# Designing a minibinder against an antibiotic biosynthesis monooxygenase

The target is a protein from Pseudomonadota annotated as an antibiotic biosynthesis monooxygenase, and the sequence used may be just one domain of it. The binder is a helical miniprotein of 81 residues.

Target: MIEGLGFCVLYRARVHPDKESKYVAAWSRLTLRLRAERGALGSRLHRGGDGLWYAYAQWPSEEARAAAFRLPSVDPAAEAEVVDSIIEYFPEIHLDPVEDHLVPITSPLTM

Starting binder: MEEEKKLRKKLKKQLKKFIRKYRENGGDGEALMNIAREFYNYFYDTSPDLAKLFEKITGDYTMFYYTIVKMVRKVLKEEEQ

Folding the sequences together gives this model.
């Protein structure tokens, strides 16, 4: 049982092959601003071996994410690029973390 | 005939009326995501039972939100022609 990870969600999408670089760049800008300005706890983007793209994300609660969606977009241009790059959306999957033994990624502290 | 198809057409009609009123009230009618966000919030505020129905039809509220974004994009392109 893992406490303190909040609401964990996996987004799934098929991305246009010709727009993958734009997708990654726009997704990163949007995600960083969601973390800085809307209370998101971060996200990791993955290219799946099955050809889909997967974004694992954490929020303090599902209510916190819903509240963030009630506010104006933190980056309308980045969000529009993300949407434009996606061919097909799949239903999100809600995850309940049970065990976590990941090795943390070491990075410089931001100033 | 598909019930979802009829509901999507109804949603599009409401969106067109919203965009017109949004522009008349000084909103930025050319900003795709701003319009989508404003309409998403407006729809939940004024028609919450219908909004929940669309959530169920599309799968979840994220899928419903992206459906609105696609409709806004389509309506804006149609008006440019």

The target's site includes a helical stretch carrying Arg65, Ala66, Phe69 and Arg70, and another running from Pro76 to Asp84. Strand residues Tyr11 and Tyr89 and loop residues Phe90 to Glu92 complete the main surface.

All structures and outcomes here are computed, and none is verified by experiment. Each design is built on the best one so far, called the template, and compared with it. Swaps always refer to the binder.

## Met33Ile

Met33 sits in the binder's second helix. It has no assignable contacts, because the starting design cannot be placed reliably on the target.

Met33Ile on the binder: predicted binding goes up. The complex takes a defined shape, with Ile33 against the target's Pro76, Glu79 and Ala80. A compact, branched side chain may suit this shallow surface better than flexible methionine. This design becomes the template.

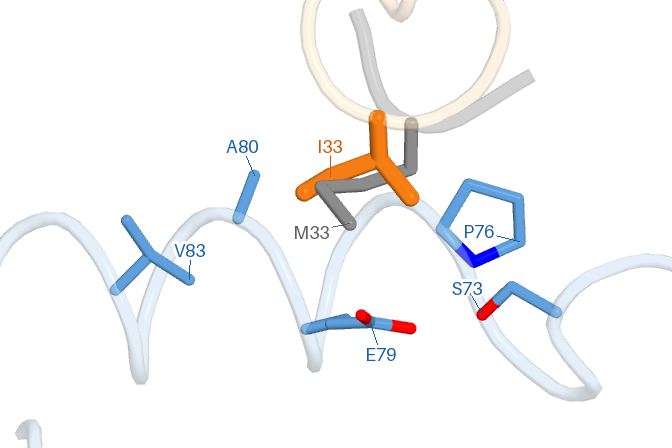
Met33Ile near target Pro76, Glu79 and Ala80, with the old side chain in gray, the new one in orange and target residues in blue. Only one of the repeated predictions is pictured each time, with dashes for its possible hydrogen bonds; the description keeps to bonds found in a majority of the models.

## Arg37Lys

One turn along, Arg37 hydrogen bonds to the target backbone at Phe69 and Leu71, lies against Phe69, Pro72 and Ser73, and forms a salt bridge with Glu79.

Predicted binding by the Arg37Lys variant surpasses that of the template. Lys37 keeps only the bond to the target's Phe69 backbone. Binder Thr62 gains contact with Phe69, while binder Asp60 and Tyr61 lose interactions. The contacts do not readily explain the improvement, but the swap is carried forward.

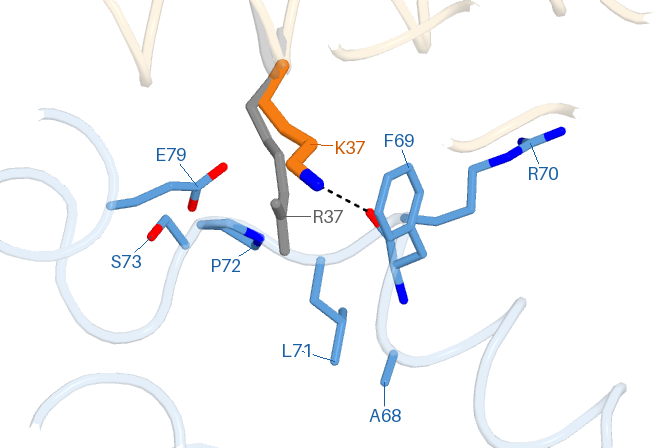
Arg37Lys beside target Phe69, Leu71, Pro72, Ser73 and Glu79.

## Thr62Val

Thr62, in the binder's fourth helix, rests against target Phe69.

Think of Thr62Val as a neutral swap for predicted binding. Valine has nearly the same shape and still meets Phe69, suggesting that the hydroxyl matters little at this stage. The template keeps threonine.

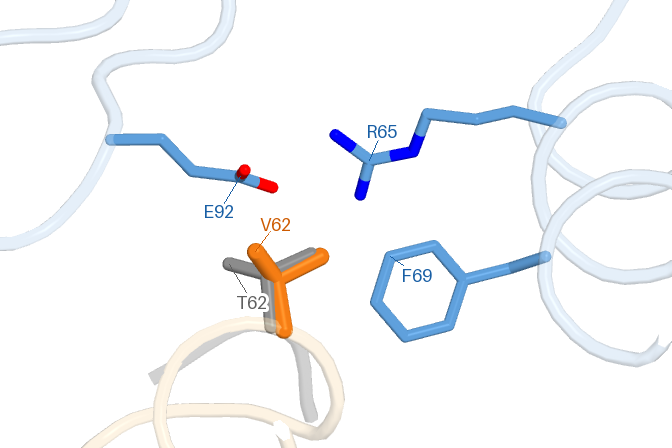
Thr62Val among target Arg65, Phe69 and Glu92.

## Tyr40Trp + Asn41Glu + Thr62Gly

Binder Tyr40 and Thr62 both touch target Phe69. Asn41, in the second helix, lies along target Arg70 and hydrogen bonds to its backbone.

In our computational screen, this trio is predicted to weaken binding sharply. Trp40 still meets Phe69, but Gly62 only grazes it and Glu41 makes no lasting contact. Binder Tyr61 also loses its hydrogen bond to target Arg65. Thinner coverage of Phe69 and Arg70 is a plausible cause, though no single swap can be blamed. The template stands.

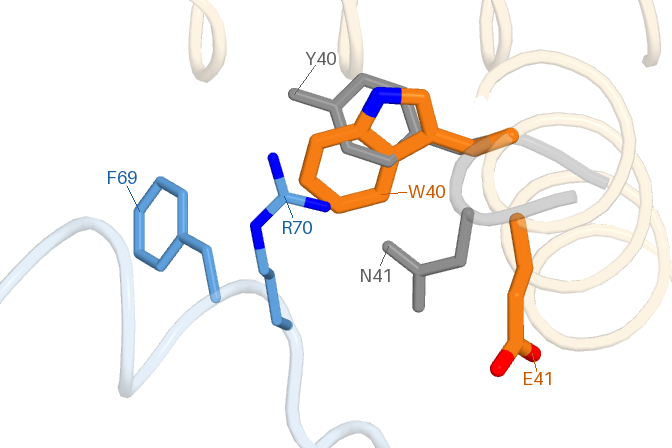
Tyr40Trp and Asn41Glu next to target Phe69 and Arg70.

## Asp45Asn + Tyr61Phe + Tyr66Lys

Asp45, in the second helix, just reaches target Arg70. In the fourth helix, Tyr61 hydrogen bonds to target Arg65 and covers Ala66 and Phe69, while Tyr66 contacts target Val83 and Tyr89.

These three swaps on the binder: predicted binding goes down. Phe61 touches Arg65 and Phe69 but has no hydroxyl for the hydrogen bond. Lys66 retains only Tyr89, and Asn45 loses touch with the target. The missing bond and a charge beside a nonpolar patch could both contribute. None is kept.

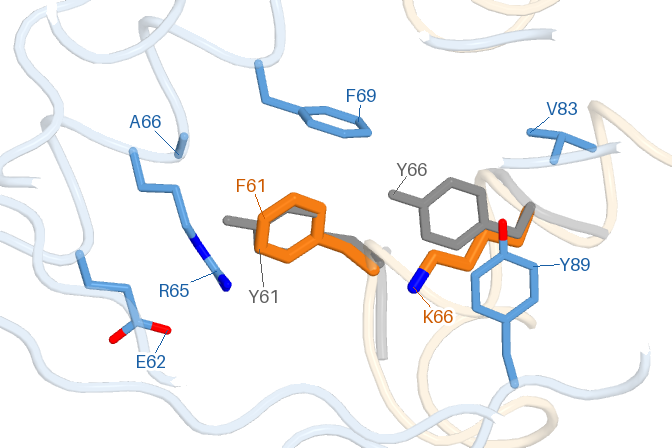
Tyr61Phe and Tyr66Lys with target Arg65, Ala66, Phe69, Val83 and Tyr89.

## Ile33Leu

The template's Ile33 sits against target Pro76, Glu79 and Ala80.

Predicted binding by the Ile33Leu variant trails far behind that of the template, and the binder no longer has a dependable placement. Leucine is the same size as isoleucine but branches one carbon farther from the backbone, so shape seems to matter beyond hydrophobicity. Ile33 stays.

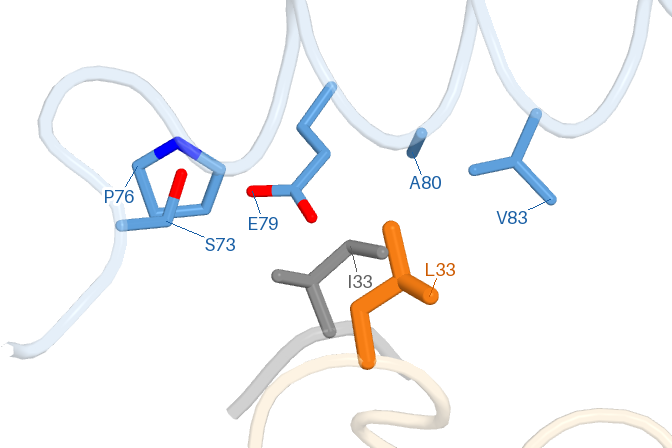
Ile33Leu facing target Pro76, Glu79 and Ala80.

## Ile33Trp + Tyr65His + Lys70Gly

This design changes Ile33, on the target's Pro76 patch, and two residues of the fourth helix. Binder Tyr65 touches target Phe69 and hydrogen bonds to Glu79, while binder Lys70 brushes target Tyr89.

Think of this set as a large downgrade to predicted binding. Again, no reliable pose emerges. Tryptophan may be too bulky, histidine may fall short of Glu79, and glycine can loosen a helix, but these effects cannot be separated. The template is unchanged.

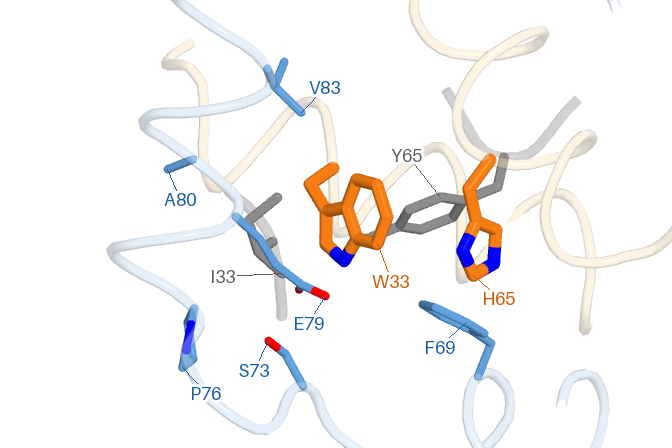
Ile33Trp and Tyr65His near target Phe69, Pro76, Glu79 and Ala80.

## Thr62Ala + Met63Pro + Tyr66Phe

In the binder's fourth helix, Thr62 meets target Phe69, Met63 spans Tyr89, Phe90 and Pro91, and Tyr66 touches Val83 and Tyr89.

In our computational screen, the combination is predicted to weaken binding. Ala62 contacts target Tyr11 instead of Phe69, Pro63 reaches only Tyr89, and Phe66 keeps both partners. Binder Asp60 also comes close to the like-charged target Glu62. Reduced packing and charge repulsion may both play a part, and the design is set aside.

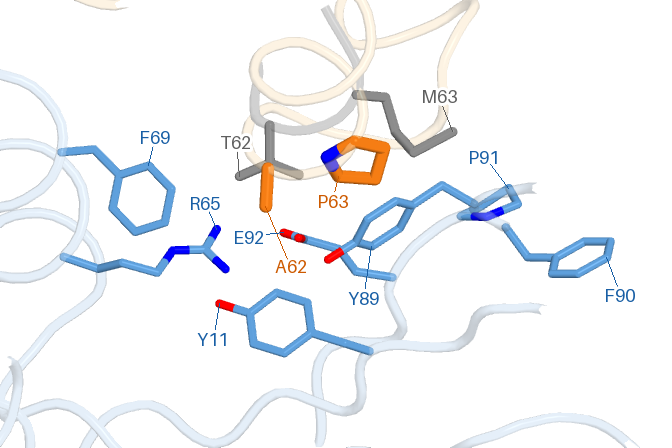
Thr62Ala and Met63Pro with target Tyr11, Phe69, Tyr89, Phe90 and Pro91.

## Ile33Val + Tyr44His + Arg73Met

Ile33 occupies the target's Pro76 patch, and Tyr44, also in the second helix, skims target Arg70. Arg73, in the fourth helix, forms a salt bridge with target Asp84.

This trio on the binder: predicted binding goes down. Val33 preserves isoleucine's contacts, consistent with a preference for branching next to the backbone. His44 makes no stable contact, and neutral Met73 only grazes target Val83 and Asp84. The lost salt bridge is one possible cause. The template remains.

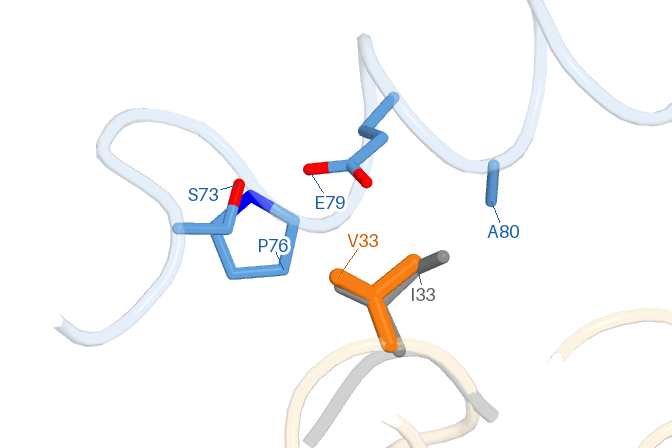
Ile33Val against target Pro76, Glu79 and Ala80.

## Leu32Phe + Tyr61Arg + Arg73Phe

Leu32, in the second helix, has no regular target partner. Tyr61 engages target Arg65, Ala66 and Phe69, and Arg73 pairs with target Asp84.

Predicted binding by this variant trails that of the template. Phe32 picks up target Ala80, but Phe73 cannot form the salt bridge and Arg61 disengages, perhaps repelled by target Arg65. These losses likely outweigh the gain, and nothing carries forward.

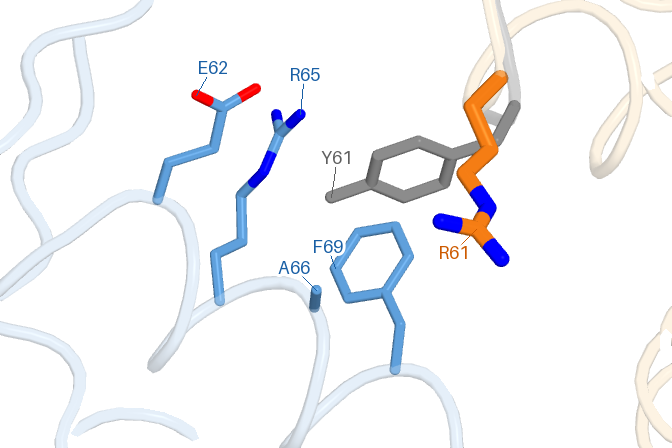
Tyr61Arg near target Glu62, Arg65, Ala66 and Phe69.

## Tyr44Asp

Binder Tyr44 makes only glancing contact with target Arg70.

Think of Tyr44Asp as a downgrade to predicted binding. Asp44 does form a salt bridge with Arg70, but the fourth helix gives up contacts: Tyr61 with target Arg65, Thr62 with Phe69, and Met63 with Pro91. The new pairing may shift the binder at the expense of more useful interactions. Tyr44 stays.

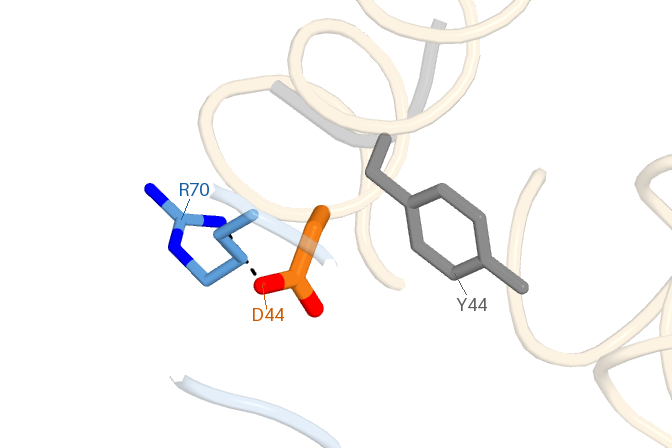
Tyr44Asp beside target Arg70.

## Tyr61Leu

Binder Tyr61 combines a hydrogen bond to target Arg65 with nonpolar contact to Ala66 and Phe69.

In our computational screen, Tyr61Leu is predicted to weaken binding. Leu61 keeps Ala66 and Phe69 but cannot bond to Arg65, and binder Thr62 slips off Phe69. New contacts with target Arg70 and Glu92 apparently do not compensate. Phenylalanine and arginine also lack the Arg65 bond, which points to a role for tyrosine's hydroxyl. The template keeps Tyr61.

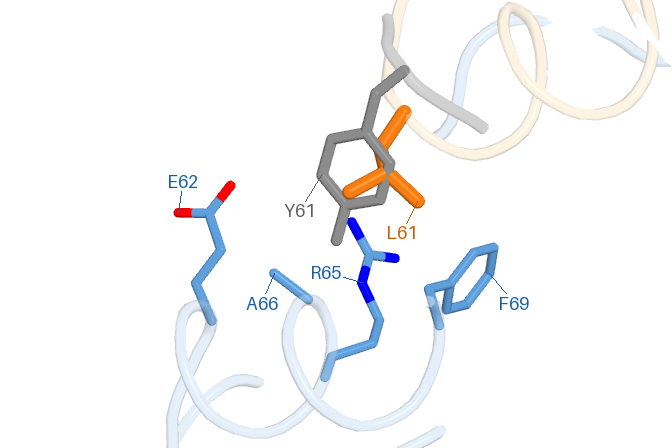
Tyr61Leu with target Arg65, Ala66 and Phe69.

## Glu4Leu + Asp60Gly + Tyr66Ile

Glu4, in the first helix, makes no sustained target contact. Asp60, in the loop before the fourth helix, presses against the like-charged target Glu92. Tyr66 touches target Val83 and Tyr89.

These swaps on the binder: predicted binding goes up. Neither Leu4 nor Gly60 engages the target, and Ile66 retains Tyr89. Binder Asn41 gains a hydrogen bond to target Arg70, and Tyr61 gains one to the target's Ala66 backbone. Relief of charge repulsion is a reasonable explanation, although no design isolates it. All three enter the template.

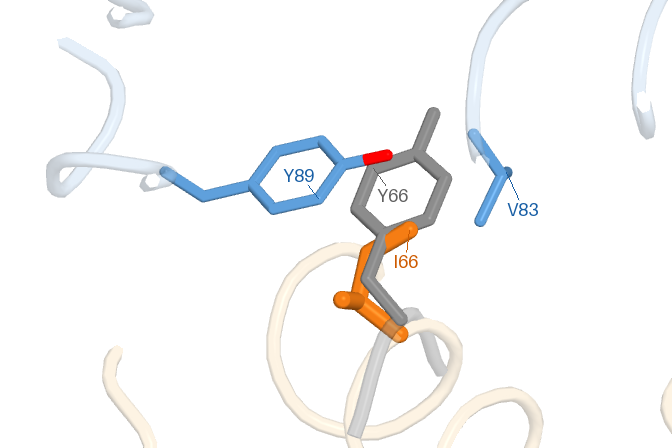
Tyr66Ile near target Val83 and Tyr89.

## Tyr44Glu + Met63Pro + Ile66Phe

Binder Tyr44 lightly touches target Arg70, while Met63 and Ile66 both rest on target Tyr89.

Predicted binding by this variant trails that of the template. Glu44 remains marginal, Pro63 keeps Tyr89, and Phe66 spreads across target Val82, Val83, Ile86 and Tyr89. Binder Thr62 trades target Phe69 and Glu92 for Tyr11 and Tyr89, and Asn41 loses its new bond to Arg70. That rearrangement may cost more than the larger ring adds. The design is dropped.

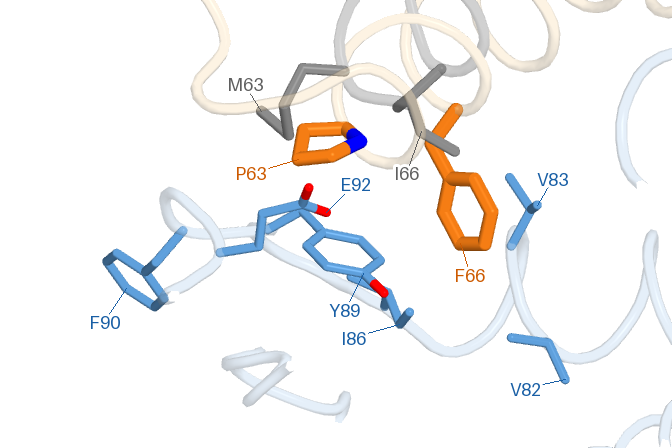
Met63Pro and Ile66Phe with target Val82, Val83, Ile86 and Tyr89.

## Asn34Glu

Asn34, in the binder's second helix, sits at the edge of contact with target Pro76.

Think of Asn34Glu as an upgrade to predicted binding. The longer side chain settles against Pro76. Binder Gly59 gains a backbone-to-backbone hydrogen bond with target Glu92, and Thr62 adds contact with Tyr11 and a bond to Arg65, though Asn41 loses one to Arg70. Glutamate's reach and greater helix propensity may help seat the binder. Glu34 joins the template.

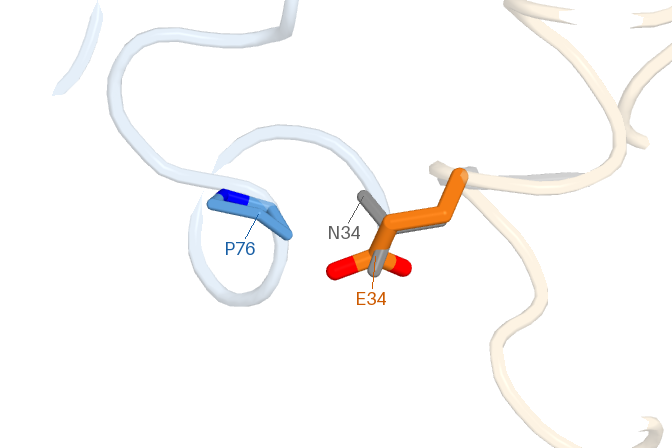
Asn34Glu beside target Pro76.

## Thr58Ala + Met63Pro + Arg73Lys

Thr58, in the third helix, skirts target Tyr89, Phe90 and Pro91. Met63 contacts target Tyr11 and Tyr89 and hydrogen bonds to Tyr89 through its backbone. Arg73 pairs with target Asp84.

In our computational screen, this set is predicted to strengthen binding. Ala58 stays peripheral, Pro63 touches only Tyr89, and Lys73 preserves the salt bridge. Binder Thr62 gains target Tyr89, while binder Thr67 loses a hydrogen bond to it. Proline could stiffen the start of the helix, but it also appears in two designs that fare worse, so the source of the gain is unclear. All three are carried forward.

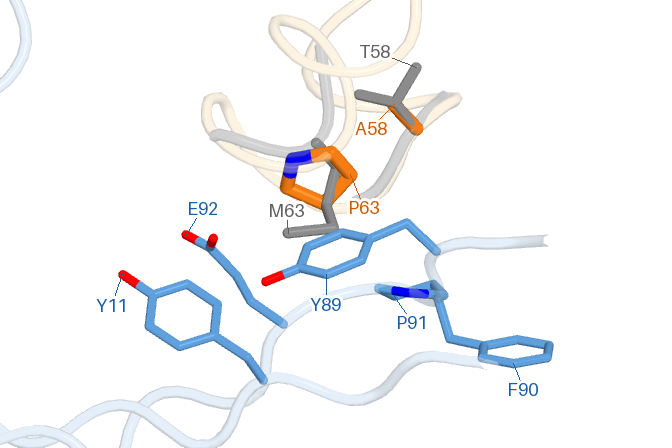
Thr58Ala and Met63Pro near target Tyr11, Tyr89, Phe90 and Pro91.

## Tyr65Leu

Binder Tyr65 lies between target Phe69 and Glu79, touching both and hydrogen bonding to Glu79.

Tyr65Leu on the binder: predicted binding goes down steeply. Leu65 keeps only packing against Glu79. Binder Tyr40 also loses target Phe69, and Tyr61 loses target Arg65. Tyrosine's ring and hydroxyl probably link the site's two helical stretches and steady neighboring contacts. Tyr65 is retained.

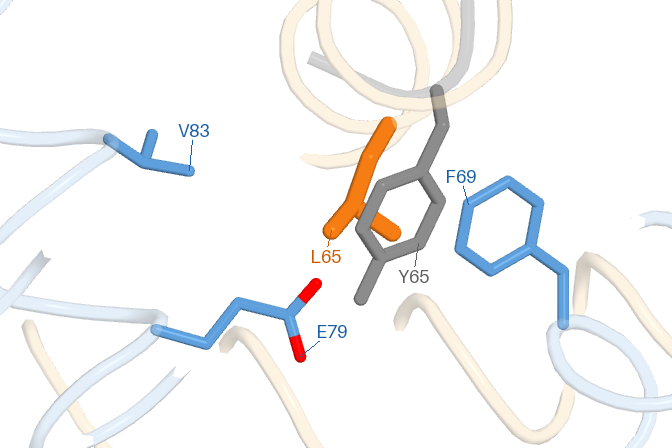
Tyr65Leu among target Phe69, Glu79 and Val83.

## The resulting binder

The best design carries Glu4Leu + Met33Ile + Asn34Glu + Arg37Lys + Thr58Ala + Asp60Gly + Met63Pro + Tyr66Ile + Arg73Lys. Its predicted binding is far better than that of the starting design, and its interface is modelled with confidence.

Final binder: MEELKKLRKKLKKQLKKFIRKYRENGGDGEALIEIAKEFYNYFYDTSPDLAKLFEKIAGGYTPFYITIVKMVKKVLKEEEQ

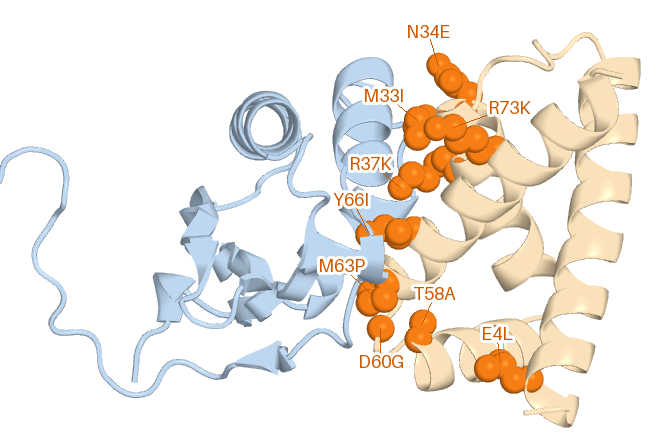
The final complex, with the target in pale blue, the binder in pale orange and the changed side chains as orange spheres.

## What this target wants

The predictions favor isoleucine at binder position 33, against target Pro76, Glu79 and Ala80, and tyrosines at 61 and 65, which flank target Phe69 and hydrogen bond to Arg65 and Glu79. Single swaps support each of these choices, as well as Glu34 and Lys37. Binder Tyr40 and Thr62 complete the cover around Phe69, with valine tolerated at 62 in an early template.

Other preferences rest on combined swaps or modelled contacts. Compact nonpolar binder residues, Pro63, Ile66 and Val69, cover target Tyr89 and Val83, and binder Lys70 bonds to the target backbone at Val83 and Ile86. A positive side chain at 73 pairs with target Asp84, while binder Asn41 and Asp45 engage target Arg70. An uncharged position 60 suits the loop where binder Gly59 bonds to target Glu92.

The predictions disfavor leucine at 33, 61 or 65 and aspartate at 44. Less certainly, they argue against bulk at 33, very small residues at 62 and loss of charge at 73. Throughout, an added contact is a poor guide to predicted binding when it comes with a disturbance around target Arg65 and Phe69.